# Shaping a helical minibinder against a DUF2384 protein

Our target is a DUF2384 domain-containing protein from Ferrimonas sediminicola, and the chain we use may be just one domain of it. The site lies in its C-terminal half, where helical segments and adjoining loops present a mix of hydrophobic side chains, charged groups and exposed backbone.

Here is the target sequence: MLMDNNNYFYKALGLETGGHGVLTFDHIDKLIKITGLPREQAHSALAVSPWHGAEKLLTDEQRALLERFIQAYAATLVLHEGDYDGASHWFTSPVRGLGYNCPIDLLTSDESTQRIITVIRRIEHGVYQ

And here is the starting binder, 63 residues long: NMTEEEKKERRRRRLERFLERLEEEYREVMEAAAEGATEELLEEAEDLEDLMYNVRMIIAHIQ

Co-folded model of the target and the binder:
């Protein structure tokens, strides 16, 4: 059984590795708490309205955004060796290889999310060979 | 075994060694480009600039 920071992050959110259960607003709250990301910024990236009220179900758009958010952040956290402060700082900073966009703002498509992961993989290959 | 400070120092040194390699490679690419720029050399320089930027940002934020 292979264990790494990626699996730990999914478990910390209450999710199973490789398969995803039903994503809810509770997962968004856990993600914000664990990562320390600014709530307004995370909500904006996940298309969460300040008026979402007591609803517990995510829209299809919000679910897709959350899936990509978790994937990209998990990769960022592995690169930072489990340092949430460093990972969250990078995730919210303009990145030259991403057109000076912040990774948190690039989760709107699978393609832009994969660009984030590609940048991370390039760094990892050079650091850890 | 290792303290949190020792883990941070090991990670910083590892990243700094990678950055040194990138800076050396970048210098070589820029020297070659000065003698005769090609699209390939300029693209490699840009890729190295992107990598160095990211590694420097990570190093600067190690806590």
């Amino acid at each position: 059984m292979l264990m790494d920071n990626n699996n730990y992050f999914y478990k910390a959110l209450g999710l199973e590795t490789g398969g995803h259960g039903v994503l809810t607003f509770d997962h968004i709250d856990k993600l914000i708490k664990i990562t320390g990301l600014p709530r307004e910024q995370a909500h904006s990236a996940l298309a969460v309205s300040p008026w979402h009220g007591a609803e517990k179900l995510l829209t299809d758009e919000q679910r897709a955004l959350l899936e990509r958010f978790i994937q990209a952040y998990a990769a960022t956290l592995v690169l930072h060796e489990g340092d949430y402060d460093g990972a969250s700082h990078w995730f919210t900073s303009p990145v030259r290889g991403l057109g000076y966009n912040c990774p948190i703002d690039l989760l709107t498509s699978d393609e832009s999310t994969q660009r984030i992961i590609t940048v991370i993989r390039r760094i990892e290959h050079g650091v850890y060979q | 075994n290792m303290t949190e400070e020792e883990k941070k120092e090991r990670r910083r040194r590892r990243l700094e060694r990678f950055l040194e390699r990138l800076e050396e490679e970048y210098r070589e690419v820029m020297e070659a480009a000065a003698e005769g720029a090609t699209e390939e050399l300029l693209e490699e320089a840009e890729d190295l600039e992107d990598l160095m930027y990211n590694v420097r940002m990570i190093i600067a934020h190690i806590q």

Every structure and binding effect we discuss is inferred by computation, and none has been observed experimentally.

The binder meets the site with two helices. On the first, Arg11 and Arg14 form salt bridges with the target's Asp83 and Glu81, while Leu15 and Phe18 rest against its Val127. On the second, Glu49 and Asp50 pair with the target's Arg96, Asn54 hydrogen-bonds to its Trp90, and Ile58 touches its Leu79, His80 and Ile123. Throughout, residues numbered up to 63 are the binder's, and higher numbers are the target's.

A script chooses the mutations. Each variant is built on the best design so far, which we call the working design, and is compared with it.

## Glu46Lys

Glu46Lys is computed to be neutral. The glutamate, on the second helix, only grazes the target's Arg96, and the lysine makes no lasting contact. Nearby, Tyr53 loses touch with Val95, and Asn54 with Ile123. Reversing a charge near an arginine might sound costly, but this position seems too peripheral to matter. We keep Glu46.

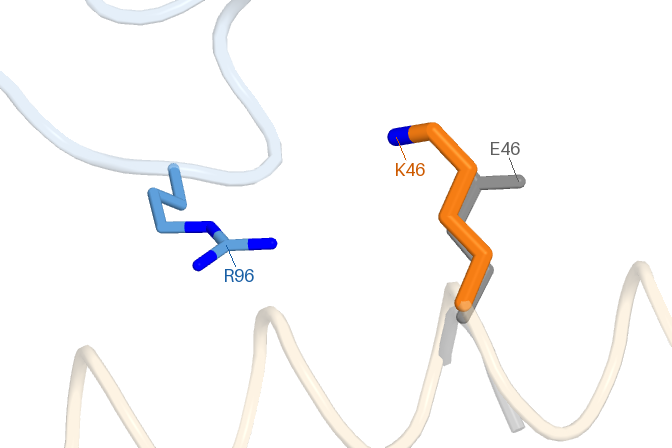
Glu46Lys is shown beside Arg96, with the old side chain in gray, the new one in orange and the target in blue. These views use one predicted model apiece and draw its polar contacts as dashes; the text goes by what most predictions agree on, which may be fewer bonds.

## His61Tyr

For His61Tyr, the computed effect is negligible. Near the end of the second helix, histidine leans on the target's His89. The larger tyrosine ring also reaches Asp85 and Gly86, and Leu51 picks up a contact with Ile123. Covering more surface brings no predicted advantage here, so histidine stays.

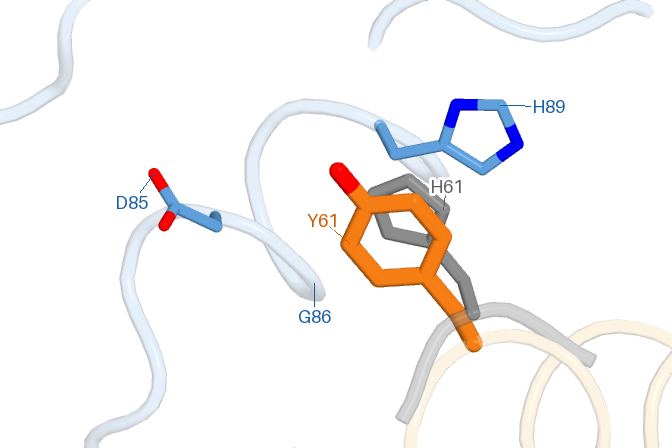
His61Tyr is shown with the target's Asp85, Gly86 and His89.

## Met57Leu

Met57Leu is computed to make little difference. Both side chains lie against the target's Trp90, and leucine also touches Ser93, while Arg14 on the other helix loses contact with Val127. Either nonpolar residue appears able to cover the tryptophan. The working design retains methionine.

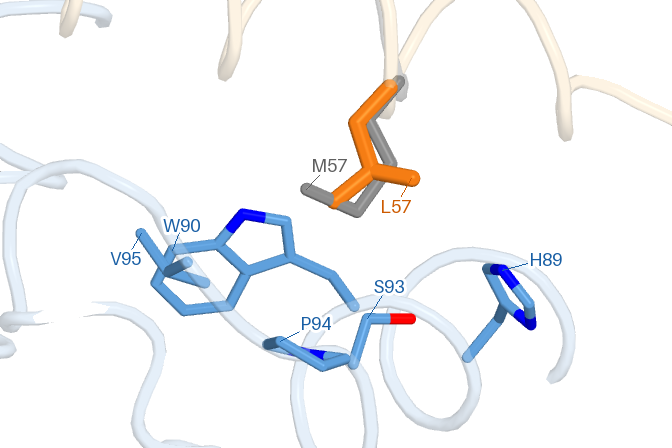
Met57Leu is shown among the target's His89, Trp90, Ser93, Pro94 and Val95.

## Leu15Ala

Leu15Ala is computed to be unfavorable. Leucine extends from the first helix to the target's Val127, and with alanine there, the binder can no longer be placed reliably. A methyl group probably cannot span the same gap, which suggests that hydrophobic bulk at position 15 helps seat the helix. We keep the leucine.

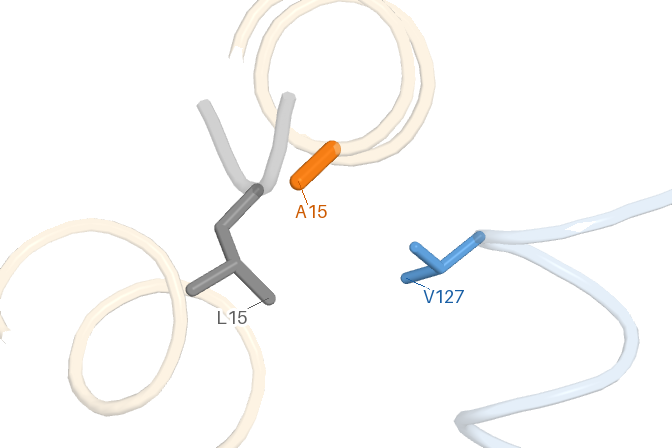
Leu15Ala is shown next to the target's Val127.

## Arg11Leu + Leu51Phe + Asn54Val + His61Gln

Together, Arg11Leu + Leu51Phe + Asn54Val + His61Gln are computed to be unfavorable. The variant has no dependable binding geometry, so we can only reason from what it replaces. Leucine cannot make Arg11's salt bridge to Asp83, and valine cannot make Asn54's hydrogen bond to Trp90. The residues facing Arg122 and His89 also change shape. Losing the polar links is a plausible cause, but no single mutation can be blamed, and none is kept.

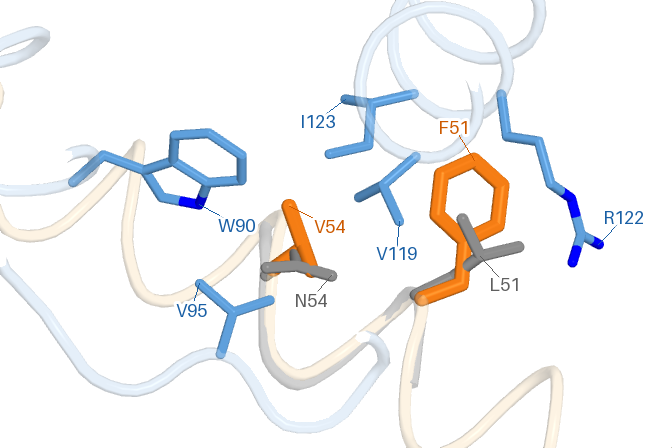
Leu51Phe and Asn54Val are shown near the target's Trp90, Val95, Val119, Arg122 and Ile123, with the variant laid onto the earlier design's pose.

## Phe18Leu

Phe18Leu comes out neutral in the computation. The phenylalanine, on the first helix, covers the target's Ile123, Gly126 and Val127, whereas leucine reaches only the latter two. Elsewhere, Asp47 gains a salt bridge to Arg122 and Leu51 meets Ile123, while Arg14 leaves Val127 and Tyr128. These gains and losses may simply cancel. Phe18 remains in the working design.

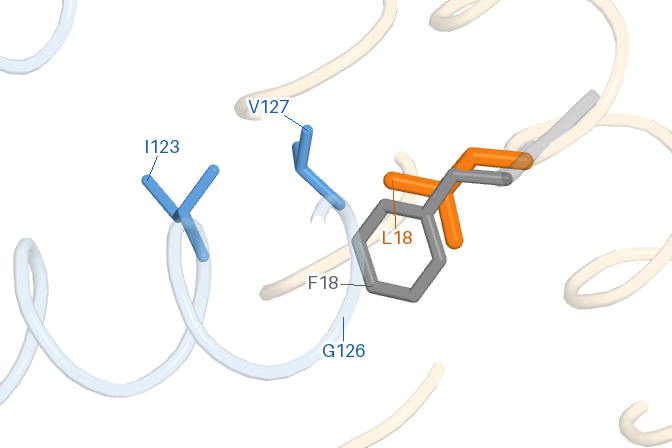
Phe18Leu is shown against the target's Ile123, Gly126 and Val127.

## Asp50Pro

The effect of Asp50Pro is computed to be unfavorable. Aspartate sits against the target's Arg96 and Gly97 and forms a salt bridge with the arginine. With proline, no trustworthy pose emerges. Proline removes the charge, and it also lacks the backbone NH that a helix needs for its own hydrogen bonds. Either could be responsible, and we keep Asp50.

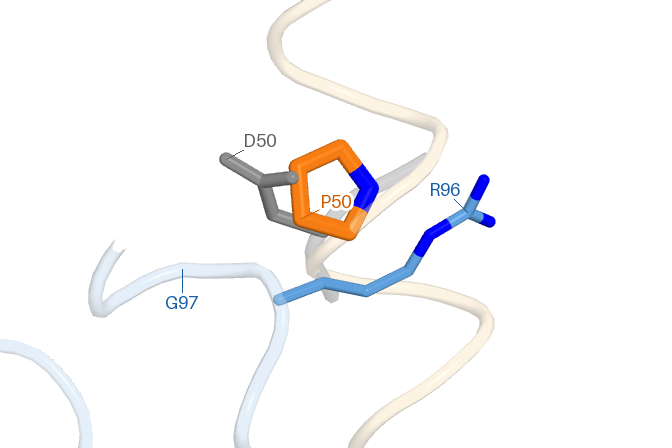
Asp50Pro is shown beside the target's Arg96 and Gly97.

## Asn54Asp

Asn54Asp is computed to be strongly favorable. Asparagine hydrogen-bonds to the target's Trp90 and touches Ile123. Aspartate instead nestles against Val95 and Arg96 and hydrogen-bonds to the backbone of Arg96 and Gly97.

Why might so small a change matter? The two side chains are almost the same size, but both tips of a carboxylate accept hydrogen bonds. That suits a loop with exposed backbone NH groups, and the positive charge of Arg96 may help too.

The neighbors adjust as well. Leu51 gains Ile123 and Ile58 gains Trp90, while Asp50 loses Gly97, Tyr53 loses Val95 and Met57 loses Trp90. This variant becomes the working design.

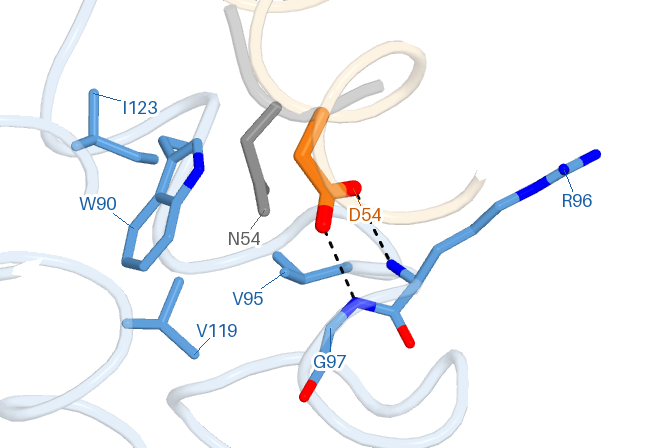
Asn54Asp is shown with the target's Trp90, Val95, Arg96, Gly97, Val119 and Ile123.

## Arg14Met + Arg21Ile + Leu51Phe + Asp54Glu

The combination Arg14Met + Arg21Ile + Leu51Phe + Asp54Glu is computed to be strongly unfavorable, and its placement on the target is uncertain. It removes Arg14, which lies against Val127 and Tyr128, and Arg21, which hydrogen-bonds to the backbone of Gly126. It also puts a bulky ring where Leu51 meets Arg122 and Ile123.

Glutamate preserves the charge at position 54, but its extra methylene may carry the carboxylate past the loop backbone. With four changes at once, that remains a guess. The working design stands.

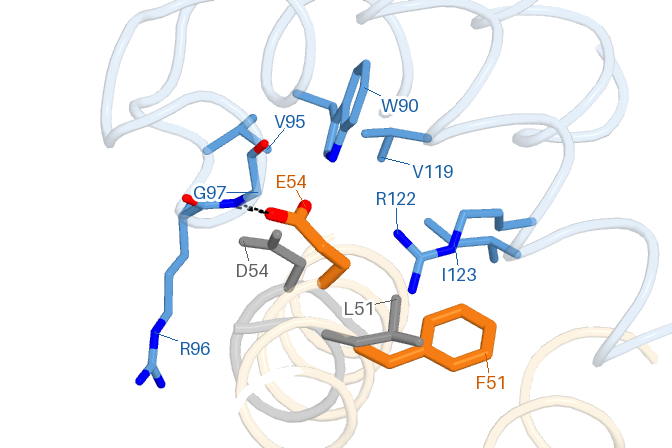
Asp54Glu and Leu51Phe are shown near the target's Trp90, Val95, Arg96, Gly97, Arg122 and Ile123.

## His61Tyr

With Asp54 now in place, His61Tyr is again computed to be neutral. Tyrosine keeps the histidine's contact with the target's His89 and adds Gly86. In both backgrounds, then, the larger ring fits without improving predicted binding, and we stay with histidine.

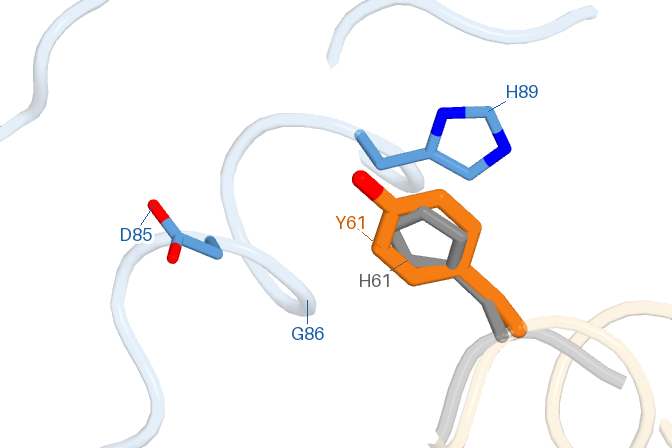
His61Tyr is shown alongside the target's Asp85, Gly86 and His89.

## Arg11Lys

Arg11Lys has no appreciable computed effect. In the working design, arginine hydrogen-bonds to the backbone of the target's His80, touches Glu81 and pairs with Asp83. Lysine gives up Glu81, but it still hydrogen-bonds to His80 and keeps the salt bridge. A long, positively charged side chain of either kind seems to serve. Arg11 stays.

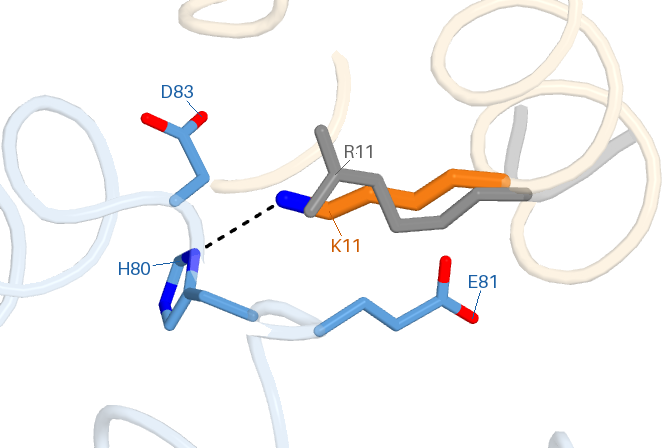
Arg11Lys is shown with the target's His80, Glu81 and Asp83.

## Leu15Val + Phe18Leu + Arg21Tyr + Asp54Tyr

As a set, Leu15Val + Phe18Leu + Arg21Tyr + Asp54Tyr is computed to be strongly unfavorable. No reliable complex is predicted. Both hydrophobic residues facing the target's Val127 become smaller, and the arginine that bonds to the Gly126 backbone is gone. At position 54, a large neutral ring replaces the compact carboxylate that holds the Arg96–Gly97 loop. That is a natural suspect, though this variant does not isolate it. We discard all four.

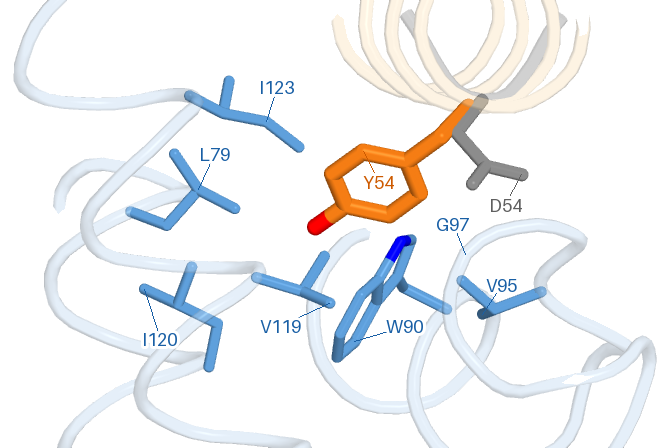
Asp54Tyr is shown among the target's Leu79, Trp90, Val95, Gly97, Val119, Ile120 and Ile123, with the variant laid onto the earlier design's pose.

## Phe18Leu

On its own in the Asp54 background, Phe18Leu is computed to be favorable. This time the binder shifts on the target. Where phenylalanine covers Ile123, Gly126 and Val127, leucine sits against Ile123 and Glu124. Arg14 leaves Val127 and Tyr128 to touch Glu81 and hydrogen-bond to the backbone of Leu79. Arg11 settles closer against Asp83, and Leu15 lets go of Val127.

Recall that this same mutation is neutral with Asn54. One reading is that, once Asp54 secures the second helix, a smaller side chain at position 18 lets the first helix find a better seat. A mutation's value can depend on the rest of the interface. We carry Leu18 forward.

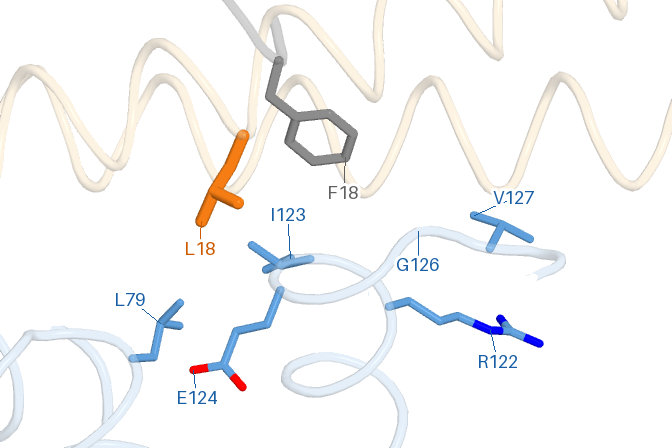
Phe18Leu is shown with the target's Leu79, Arg122, Ile123, Glu124, Gly126 and Val127.

## Glu25Tyr

Glu25Tyr is computed to leave binding essentially unchanged. In the shifted pose, this first-helix glutamate hydrogen-bonds to the backbone of the target's Val127, and tyrosine exchanges that bond for nonpolar contact with the same residue. Glu44 gains a salt bridge to Arg122. Meanwhile, Arg21 loses its bond to the Ile123 backbone and its contact with His125, and Leu48 loses Val127. It looks like an even trade, and we keep Glu25.

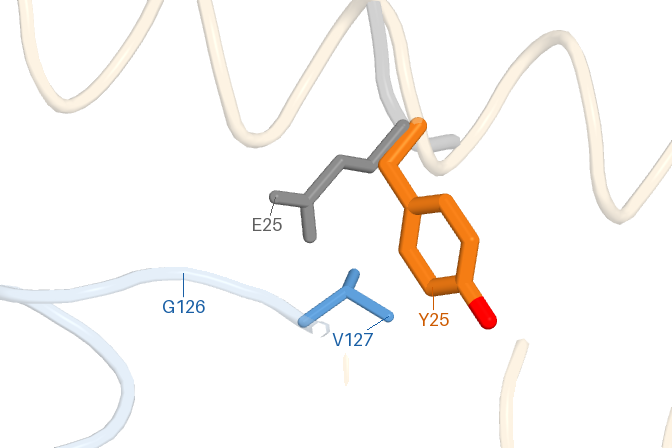
Glu25Tyr is shown beside the target's Gly126 and Val127.

## Glu31Ala

The computed effect of Glu31Ala is neutral. This position lies farther along the first helix, and neither side chain makes a persistent contact with the target. Alanine is comfortable in a helix, so there is little reason to expect a change. The working design is unaltered.

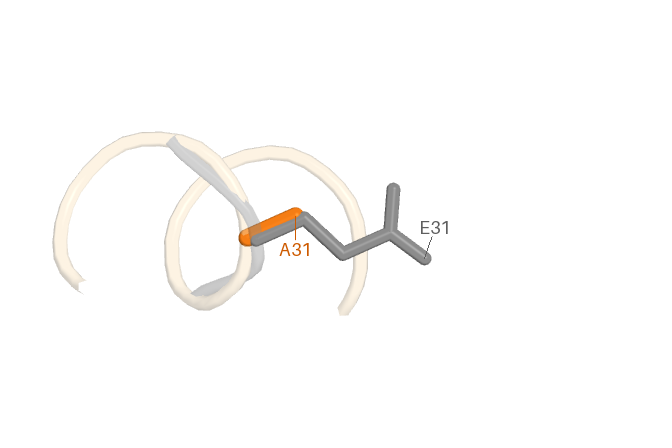
Glu31Ala is shown with no target residue close enough to be drawn.

## Arg14Lys + Leu15Phe + Leu18Ala + Ile58Leu

Taken together, Arg14Lys + Leu15Phe + Leu18Ala + Ile58Leu are computed to be favorable. Arg14 forms salt bridges with the target's Glu81 and Glu124 and hydrogen-bonds to the Leu79 backbone. Lysine keeps the Glu124 bridge, still touches Glu81, and bonds to the backbone of both Val78 and Leu79. Its compact ammonium group may suit the carbonyls exposed at the end of that target helix.

Leu15 has no stable partner in this pose, but phenylalanine reaches Leu79. Alanine at position 18 keeps Ile123 and gives up Glu124, while leucine at 58 keeps Trp90 and gives up His80. Glu25 and Leu48 both release Val127.

Moving bulk from position 18 to position 15 may fit the shifted helix better, although we cannot divide the credit among the mutations. All four enter the working design.

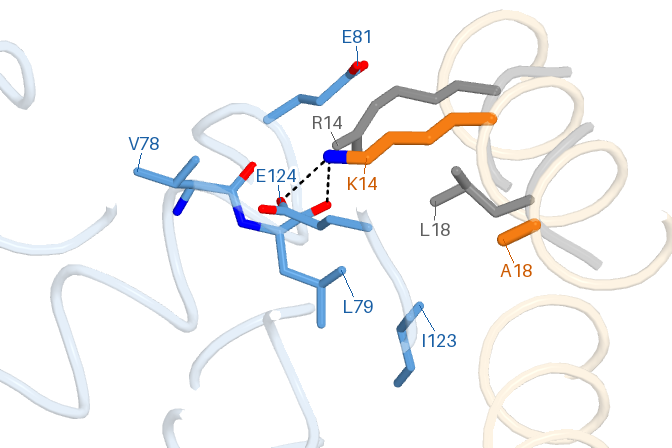
Arg14Lys and Leu18Ala are shown with the target's Val78, Leu79, Glu81, Ile123 and Glu124.

## His61Arg

His61Arg is computed to be neither a gain nor a loss. Arginine lies against the target's His89, as histidine does, and adds a hydrogen bond to it. At the edge of an interface, such a bond competes with water and may be worth little. His61 stays.

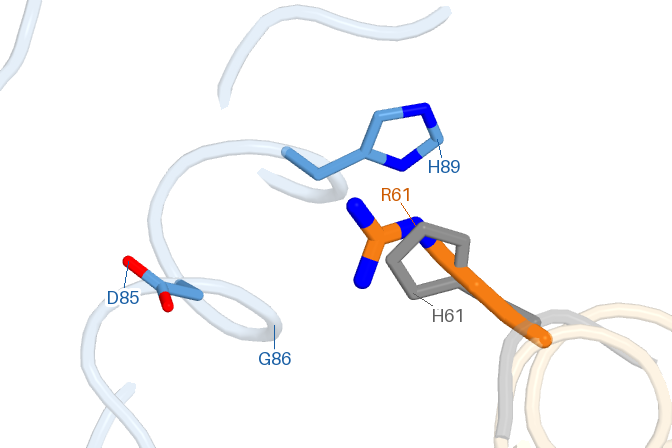
His61Arg is shown near the target's Asp85, Gly86 and His89.

## Arg11Tyr + Asp47Ile + Tyr53Thr + Leu58Glu

Arg11Tyr + Asp47Ile + Tyr53Thr + Leu58Glu is computed to be strongly unfavorable. Tyrosine at position 11 still touches the target's His80, Glu81 and Asp83, but it cannot form the salt bridge. Position 47 only brushes Arg122 before and after. Threonine at 53 still meets Arg96, and glutamate at 58 still meets Trp90. Elsewhere, Asp50 loses its salt bridge to Arg96, while Lys7 reaches Asp83 and Phe15 reaches His80.

So most partners persist while the chemistry changes. The lost charge pairs, and a carboxylate pressed against a largely nonpolar tryptophan, are likely costs that we cannot separate. None of these mutations is kept.

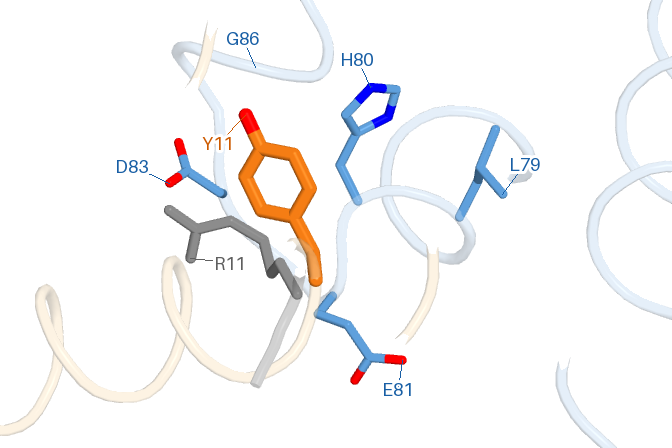
Arg11Tyr is shown with the target's Leu79, His80, Glu81, Asp83 and Gly86.

## What the predictions favor

The best design overall carries Arg14Lys + Leu15Phe + Phe18Ala + Asn54Asp + Ile58Leu relative to the start. Its predicted binding is far better, and its interface is modelled with confidence.

Here is its sequence: NMTEEEKKERRRRKFERALERLEEEYREVMEAAAEGATEELLEEAEDLEDLMYDVRMLIAHIQ

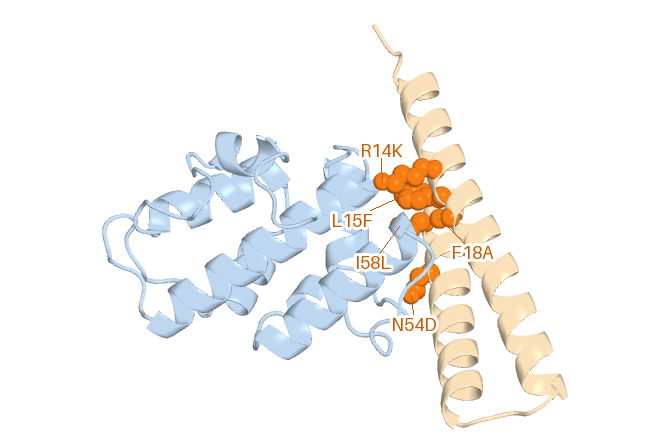
The whole final complex is shown with the target in pale blue, the binder in pale orange and the side chains that differ from the start as orange spheres.

The predictions favor, above all, a short carboxylate at binder position 54, bonded to the backbone of the target's Arg96 and Gly97. Beside it, Asp50 pairs with Arg96, and Tyr53 rests against the same arginine.

On the first helix, they favor positive side chains facing the target's acidic residues: Arg10 toward Glu81, arginine or lysine at 11 toward Asp83, and Lys14 toward Glu124 and the Val78–Leu79 backbone. Arg21 adds a bond to the Ile123 backbone.

Between these polar anchors, the favored surface is nonpolar. Phe15 covers Leu79, Leu58 covers Trp90, Leu51 meets Val119 and Arg122, and Val55 meets Ile123. Position 18 also faces Ile123 and does better with something smaller than phenylalanine once Asp54 is present. Positions 25, 31, 46, 57 and 61 tolerate the substitutions tried, with no predicted gain.

The predictions argue against proline at 50 and, at least in the starting pose, alanine at 15. Less certainly, because the evidence comes from combined mutations, they discourage an uncharged residue at 11, phenylalanine at 51, a charge against Trp90 at 58, and a longer or hydrophobic side chain in place of Asp54.